# Tuning a nanobody against a GntR family regulator

The target is a GntR family transcriptional regulator from Actinomadura, possibly just one domain of it.

Target sequence: MLITIDETLNIPLADQIAAAVRGAVIRGDFAPGDRLPPAREVATALGVNLHTVLRGYQQLREEGLVDMRRGRATTIAASADAAGLAITEHIRSLVDLARRSGLDEHDLHTAISRAFGTT

Starting nanobody, numbered sequentially along the chain: QVQLQESGGGLVQAGGSLRLSCAASGRTDSIWWMGWFRQAPGKEREFVAAINWDSGRAKYVDSVKGRFTISRDNSKNTVYLEMNSLKPEDTAVYYCGAQGLAFDPVTTPGSYDYWGQGTQVTVSS

Predicted complex (target, then binder):
């Protein structure tokens, strides 16, 4: 099954494509040096505009996750760090949950300090 | 449209070896991952191994690491699963799957668009 793009979400399609690629790296389905699919093939498979896929890939390049070089396929950057990316994504989710639950940054720092202390 | 044909299954004693093959035909130019899954009676298909068609990078389920090796021959559009040190627990129908251009999880059967008919592997004690 191909990536499911949800146009009913209030999230730009390019961001959804970038998130799918980040997920694949976190799972280890892509590793440094691996090629990404050509943007044209992704656009055809998902039924989205080529420019939208290119924007998703450009966002990943700006984040340091992919290399885009003239005349070359787009690849996962040599410096990509799946573990670091996974930690960043977990932190984002934690912050979102804290905001919905009325917890602030101090509350999170306290909780994190406690977690390191329970080993 | 991609068609997949498995071969190489059979009966083997515990500790023995088998080599499965999966030949792909049709529109193979957009295959991203090819994988082996297995299904014992009454169970769901479970991931065994997969290989990235472009890079040759492989993934394995923990229970087969060190015993099974997946490889590809792009000139023949064929993927192989070399199974060594076989155990009775490896007894199942083995299915070859192909994933198109997608970022879906390679270890999940639902991520695969094309399947072969399966080949039986039976490991006797």
């Amino acid at each position: 099954m191909l990536i499911t793009i949800d146009e009913t979400l209030n999230i730009p399609l390019a961001d959804q494509i970038a998130a799918a690629v980040r997920g694949a790296v976190i799972r280890g389905d892509f590793a440094p040096g691996d090629r990404l699919p050509p943007a044209r093939e992704v656009a055809t498979a998902l039924g989205v505009n080529l420019h939208t896929v290119l924007r998703g890939y450009q966002q990943l390049r700006e984040e340091g996750l992919v290399d885009m070089r003239r005349g070359r396929a787009t690849t996962i950057a040599a410096s990509a760090d799946a573990a670091g990316l996974a930690i960043t994504e977990h932190i984002r989710s934690l912050v979102d949950l804290a905001r919905r639950s009325g917890l602030d940054e101090h509350d999170l720092h306290t909780a994190i300090s406690r977690a390191f202390g329970t080993t | 449209q991609v068609q997949l044909q498995e071969s190489g299954g059979g009966l083997v004693q515990a500790g023995g070896s088998l080599r499965l093959s999966c030949a792909a035909s049709g529109r193979t130019d957009s295959i991203w991952w090819m994988g082996w899954f297995r299904q014992a009676p009454g169970k769901e298909r479970e991931f065994v191994a997969a290989i990235n068609w472009d890079s040759g990078r492989a993934k394995y389920v923990d229970s087969v690491k060190g015993r099974f090796t997946i490889s590809r021959d792009n000139s023949k559009n064929t993927v192989y699963l070399e199974m060594n040190s076989l155990k009775p627990e490896d007894t199942a129908v083995y299915y070859c799957g192909a994933q198109g251009l997608a970022f879906d999880p390679v270890t999940t059967p639902g991520s695969y668009d094309y399947w072969g008919q399966g080949t039986q592997v039976t490991v006797s004690s």

The structures and binding effects described here are a model's best guesses, and none has been measured.

## 1. What do aromatics do in place of two CDR3 aspartates?

With D104→F and D113→W in the nanobody, predicted affinity falls sharply. In the parent sequence, here the starting design, D104 rests against target L2 and I3 and hydrogen bonds to the L2 backbone, while D113 bonds to the backbone of target M1. F104 keeps only the I3 contact, and W113 finds no lasting partner. The exposed backbone at the target's N-terminus may suit small polar groups better than rings.

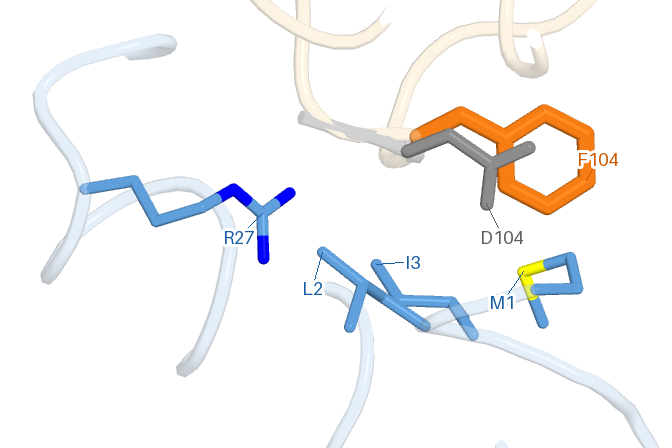
D104→F near target M1, L2, I3 and R27, with the old side chain gray, the new one orange and target residues blue. Only one of the repeated predictions is pictured each time, with dashes for its possible hydrogen bonds; a bond that most other predictions lack is treated as absent in the text.

## 2. How does CDR2 respond to serine and tyrosine?

The pair D54→S and R57→Y is computed to be highly unfavorable. D54 normally forms a salt bridge with target R35, and R57 forms one with target D34 while leaning on A31. The variant cannot be placed reliably, plausibly because neutral side chains leave both target charges unmatched.

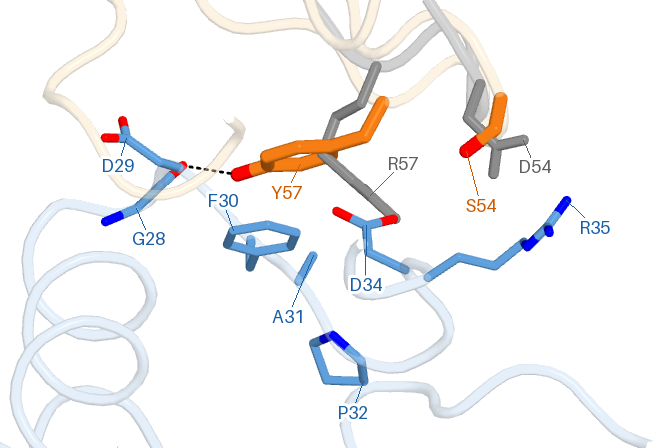
R57→Y and D54→S beside target A31, D34 and R35.

## 3. What about new rings in both CDR1 and CDR3?

Combining W32→Y with D104→F makes predicted affinity drop steeply. W32, in CDR1, lies across target R35, L36 and P37, and tyrosine offers a smaller surface for that job. Phenylalanine also lacks D104's ability to bond to the target backbone. The model settles on no clear arrangement, so either change could be responsible.

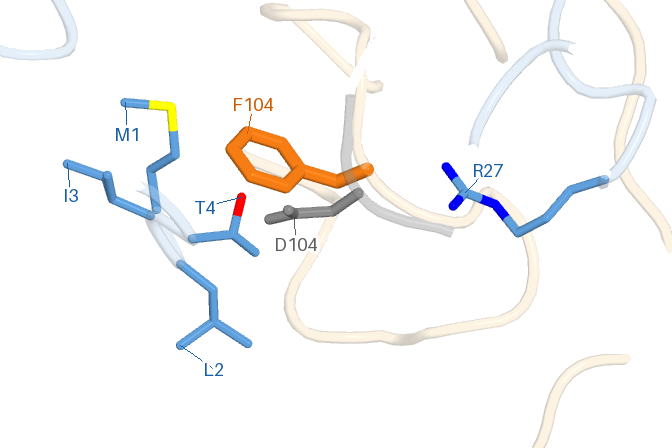
D104→F with target L2, I3, T4 and R27.

## 4. What happens at two positions on the fringe?

S55→G with Y112→M brings a large fall in predicted affinity. S55, in CDR2, only grazes target D34, and Y112, in CDR3, has no consistent target contact, yet the variant's placement becomes uncertain. The contacts don't explain this, though an effect on loop shape is possible.

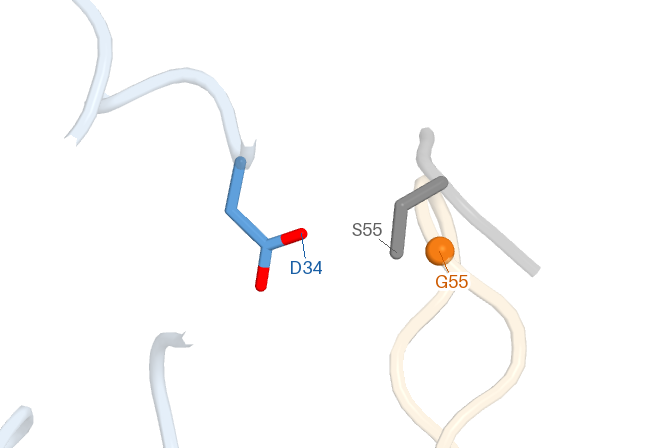
S55→G next to target D34.

## 5. How do proline and isoleucine fare in CDR3?

Together, F103→P and S111→I are computed to be strongly unfavorable. F103 sits in a hydrophobic pocket formed by target I3, A20, V21, A24, F30 and P37, and its backbone hydrogen bonds to target R27. S111 merely brushes target M1. No dependable binding mode emerges, perhaps because proline fills little of the pocket and constrains the backbone.

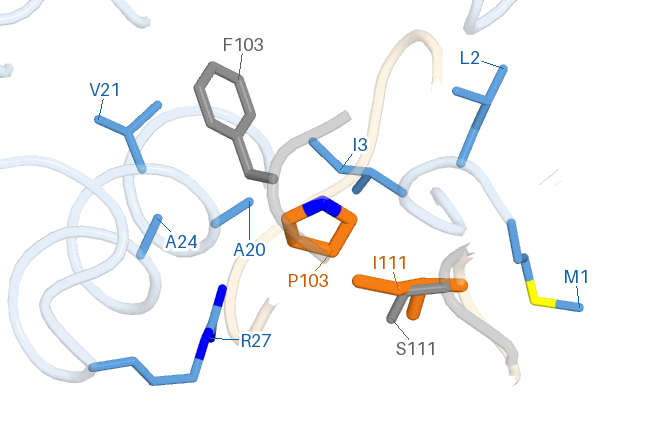
F103→P and S111→I overlaid on the parent pose, near target M1, I3, V21, A24 and R27.

## 6. What about tyrosine and lysine at the same positions?

Predicted affinity falls a long way with F103→Y and S111→K, and the model is unsure where the nanobody sits. Tyrosine keeps the ring but would bring a hydroxyl among nonpolar target residues such as V21. Burying an unpaired polar group is usually costly, although the new charge near target M1 could also contribute.

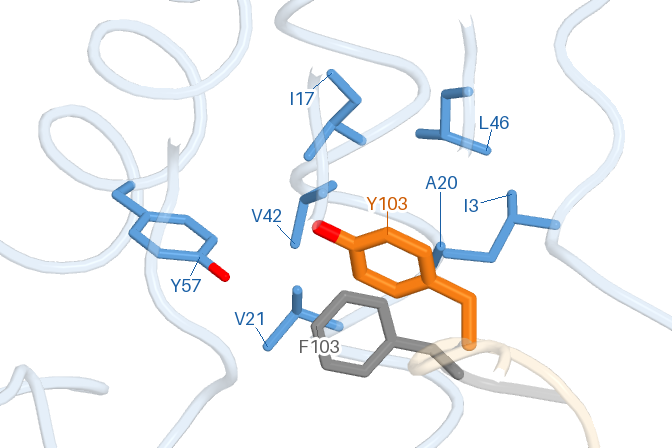
F103→Y overlaid on the parent pose, among target I3, A20, V21, V42 and L46.

## 7. What comes of changing the two residues after F103?

D104→F plus P105→G lowers predicted affinity greatly. P105 rests against target R27 and, as a proline, should stiffen CDR3. Glycine offers neither that surface nor that rigidity, and the variant has no well-defined position on the target. D104→F has now appeared with three different partners, always with a large predicted loss, which casts suspicion on it without isolating it.

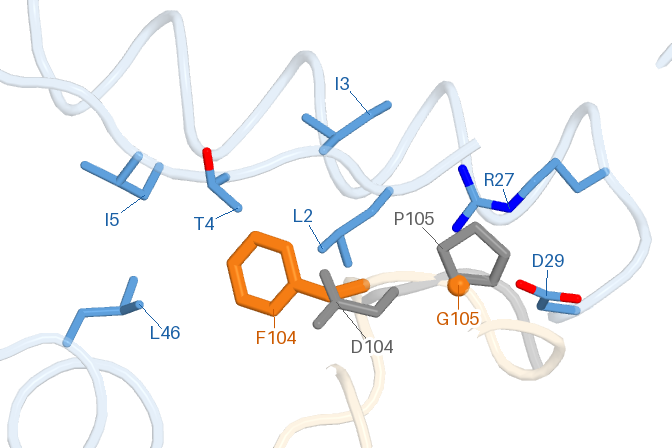
D104→F and P105→G near target L2, I3, R27 and D29.

## 8. How do larger hydrophobic residues behave in CDR3?

The model rates F103→W with V106→L as very unfavorable. W103 keeps the backbone bond to target R27 and the contacts with A20, V21 and P37, but trades target I3, A24 and F30 for V42 and Y57. L106 touches and bonds to target D29 just as valine does, and nanobody W32 gains target P38. The larger ring may sit awkwardly in the pocket, and evidently new contacts alone do not ensure a better prediction.

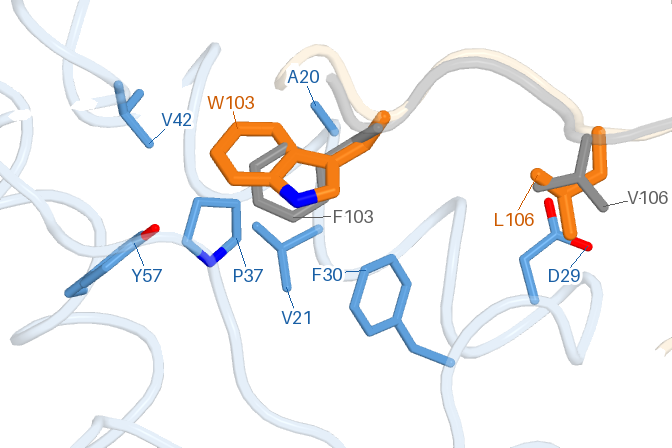
F103→W and V106→L with target V21, D29, F30, P37, V42 and Y57.

## 9. What do smaller side chains do at 32 and 112?

With W32→V and Y112→S, predicted affinity declines steeply. V32 gives up the tryptophan's contacts with target R35, L36 and P37, while position 112 stays unengaged. Nanobody W33 gains a bond to the target D29 backbone, and D113 loses its bond to target M1. Valine is probably too short to reach the surface that tryptophan covers.

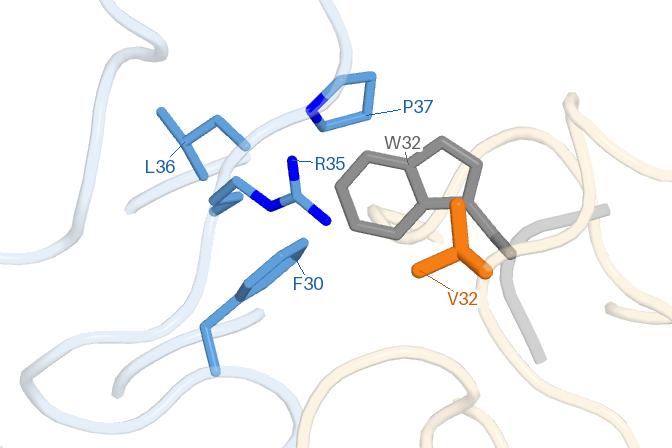
W32→V beside target F30, R35, L36 and P37.

## 10. How do methionine at 32 and valine at 113 compare?

Predicted affinity falls with W32→M and D113→V, though less steeply. M32 reaches target P37 but misses R35 and L36. V113 exchanges the hydrogen bond to target M1 for nonpolar contact with L2. A flexible chain seems only a partial substitute for tryptophan's flat face.

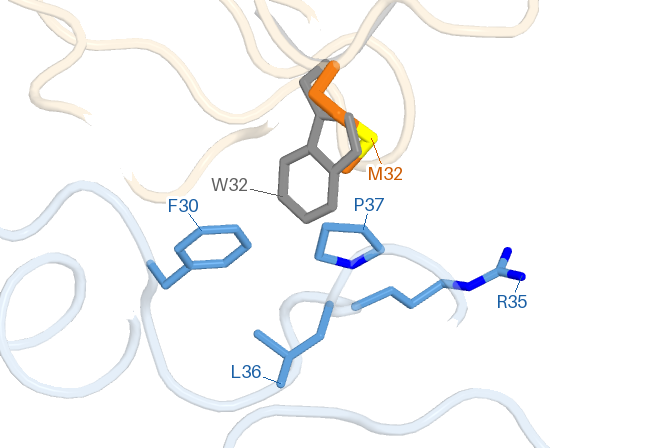
W32→M near target R35, L36 and P37.

## 11. What follows from lysine at 57 and glycine at 105?

R57→K with P105→G is computed to be markedly unfavorable, and the complex is left unresolved. Lysine keeps the positive charge facing target D34, but lacks arginine's broad, flat hydrogen-bonding group. Glycine again removes the proline that meets target R27, so this trial cannot show whether lysine alone would serve.

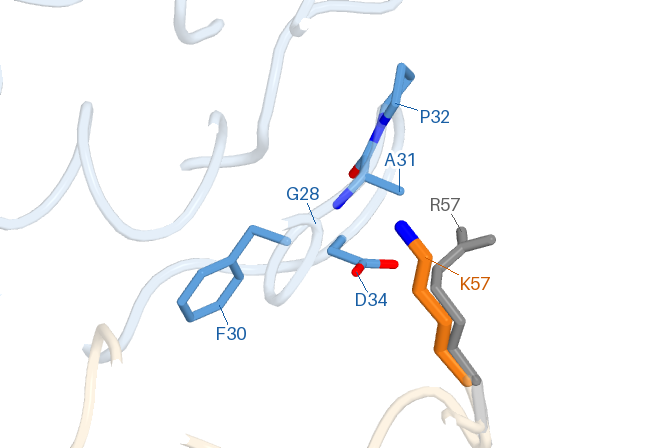
R57→K overlaid on the parent pose, near target F30, A31 and D34.

## 12. What do two isoleucines do late in CDR3?

Y112→I and D113→I send predicted affinity far down, with no convincing placement. Y112 has no regular target contact to lose, while isoleucine cannot reproduce D113's side-chain bond to target M1. Since the loss is milder in the trial containing D113→V, that bond is unlikely to be the whole story. The loop's shape may be disturbed too.

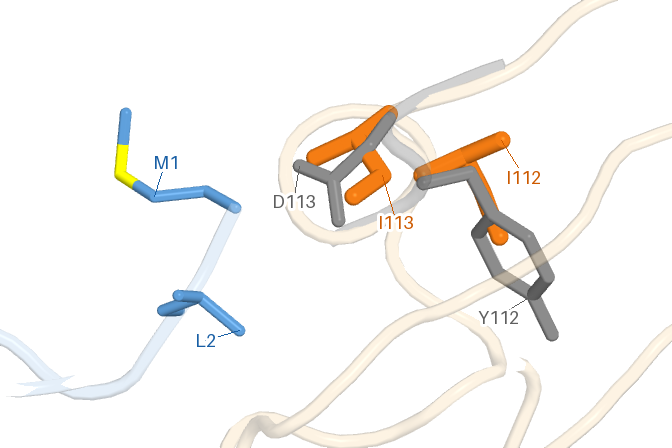
D113→I and Y112→I overlaid on the parent pose, beside target M1 and L2.

## 13. What about proline at 59 with isoleucine at 113?

The predicted effect of K59→P and D113→I is strongly unfavorable. K59, in CDR2, forms a salt bridge with target D29 and bonds to the backbone of target R27. Proline can do neither and may distort the strand, while I113 again removes the aspartate facing target M1. The model finds no trustworthy fit.

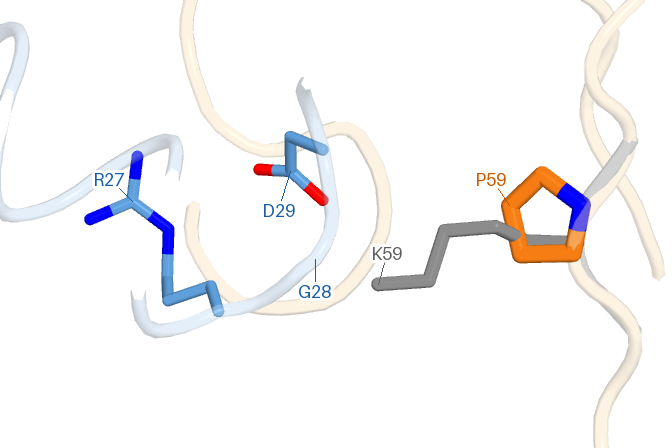
K59→P overlaid on the parent pose, next to target R27, G28 and D29.

## 14. What does extra bulk do at 101 and 110?

With L101→F and G110→I in CDR3, predicted affinity rises. L101 touches target P37 and E41, whereas F101 reaches target M1 and the helical residues V42, A45 and L46. I110 swaps glycine's backbone bond to target M1 for contact with L2. Covering more nonpolar surface probably helps, although the credit cannot be divided. Both changes enter the parent sequence.

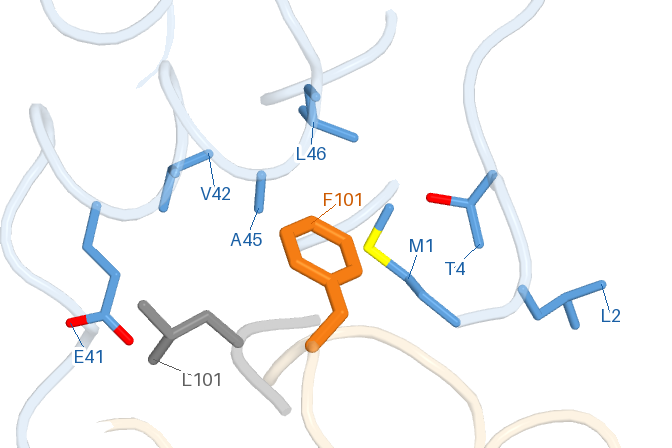
L101→F with target M1, E41, V42, A45 and L46.

## 15. What happens with methionine at 32 and tryptophan at 110?

Against the updated parent sequence, W32→M and I110→W cause a large drop in predicted affinity. W32 now also hydrogen bonds to target E41, so M32, touching only P37, gives up target R35, L36 and E41. W110 meets target M1 instead of L2. Nanobody F101 loses target M1, and A102 loses target P37, suggesting that the disturbance spreads along CDR3.

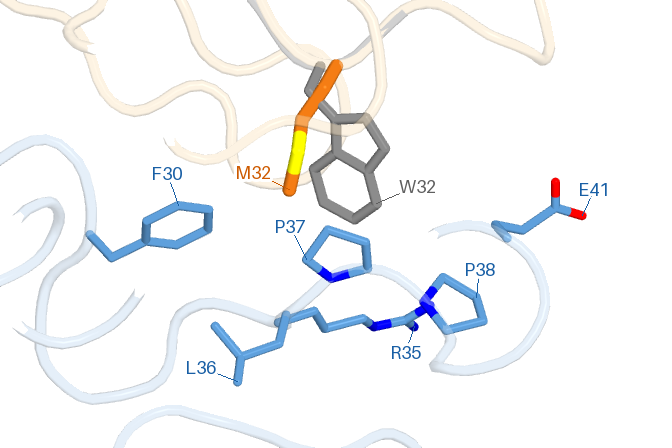
W32→M beside target R35, L36, P37 and E41.

## 16. How do tyrosine at 59 and leucine at 110 perform?

K59→Y with I110→L is computed to be heavily unfavorable. Y59 lies against target D29 and bonds to the backbone of G28 and D29, but lysine's salt bridge and its bond to target R27 are gone. L110 only skims target L2, where isoleucine sits snugly. Neutral hydrogen bonds may be a poor replacement for the charge pair.

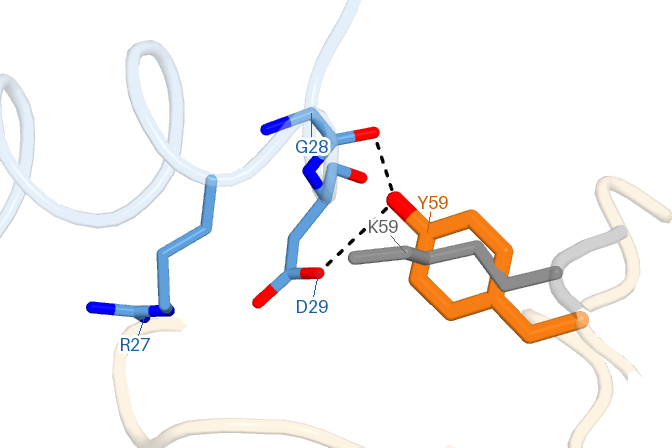
K59→Y near target R27, G28 and D29.

## 17. What about arginine at 33 and leucine at 103?

Predicted affinity rises with W33→R and F103→L. In CDR1, W33 simply rests on target D29, while R33 hydrogen bonds to its backbone and brings positive charge near an acidic residue. L103 keeps target V21, F30, P37 and the backbone bond to R27, giving up A20, A24 and L36 and gaining V42.

Nanobody D54 loses its close packing with target R35 but keeps the salt bridge, and D113 no longer bonds to target M1. The pocket apparently accepts a compact nonpolar residue, though either change could drive the gain. Both join the parent sequence.

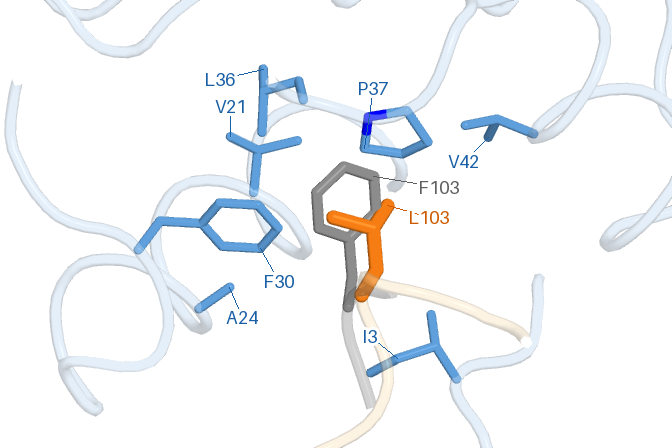
F103→L among target V21, A24, F30, L36, P37 and V42.

## 18. What do glutamine at 52 and arginine at 103 do?

N52→Q and L103→R make predicted affinity fall sharply, leaving the binding geometry in doubt. N52, in CDR2, has only glancing contact with target D29 and D34. The likelier cause is R103, which would put a charge where leucine meets target V21, F30, P37 and V42.

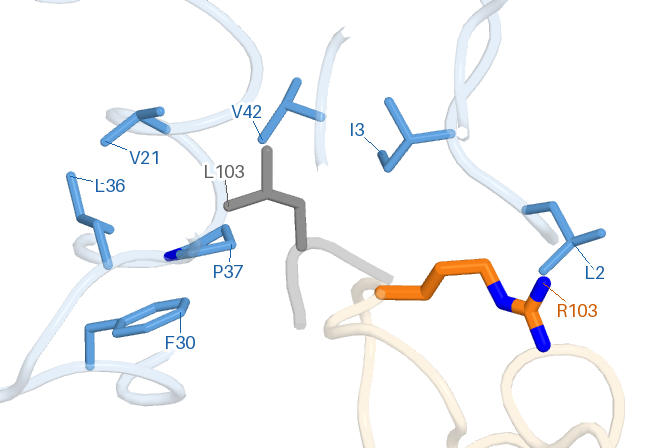
L103→R overlaid on the parent pose, with target V21, F30, P37 and V42.

## What does this target want from a binder?

The best design comes from trial 17 and carries W33→R, L101→F, F103→L and G110→I. Its predicted affinity is far above the starting design's, and the model is confident in its interface.

Final sequence: QVQLQESGGGLVQAGGSLRLSCAASGRTDSIWRMGWFRQAPGKEREFVAAINWDSGRAKYVDSVKGRFTISRDNSKNTVYLEMNSLKPEDTAVYYCGAQGFALDPVTTPISYDYWGQGTQVTVSS

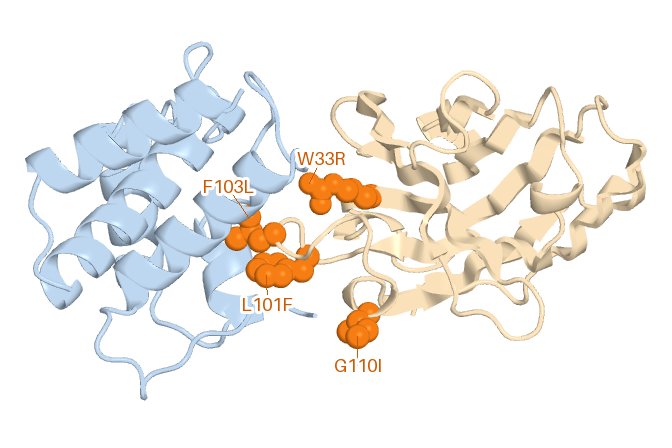
The final complex, with the target pale blue, the nanobody pale orange and side chains that differ from the start as orange spheres.

The predictions favor a hydrophobic core built from CDR3. Position 103 suits leucine or phenylalanine against target V21, F30 and P37, and F101 covers target I3, V42, A45 and L46. From CDR1, W32 lays a broad ring over target R35, L36 and P37 and bonds to E41.

Around that core, the predictions favor matched charges: D54 with target R35, R57 with target D34, and K59 with target D29, whose backbone also bonds to R33. The rest of the CDR3 tip adds grip, with D104 at target L2 and I3, P105 at R27 and V106 at D29. I110 and D113 hold no steady target contact in the final model, so their roles are less certain.

The changes to avoid, by these predictions, are shrinking W32, removing the CDR2 charges, putting phenylalanine at 104 or glycine at 105, and giving 103 a proline or a polar, charged or oversized side chain. Variants that change Y112 also fare poorly, despite its lack of contacts. Every trial pairs two changes, so each single-position preference remains an inference.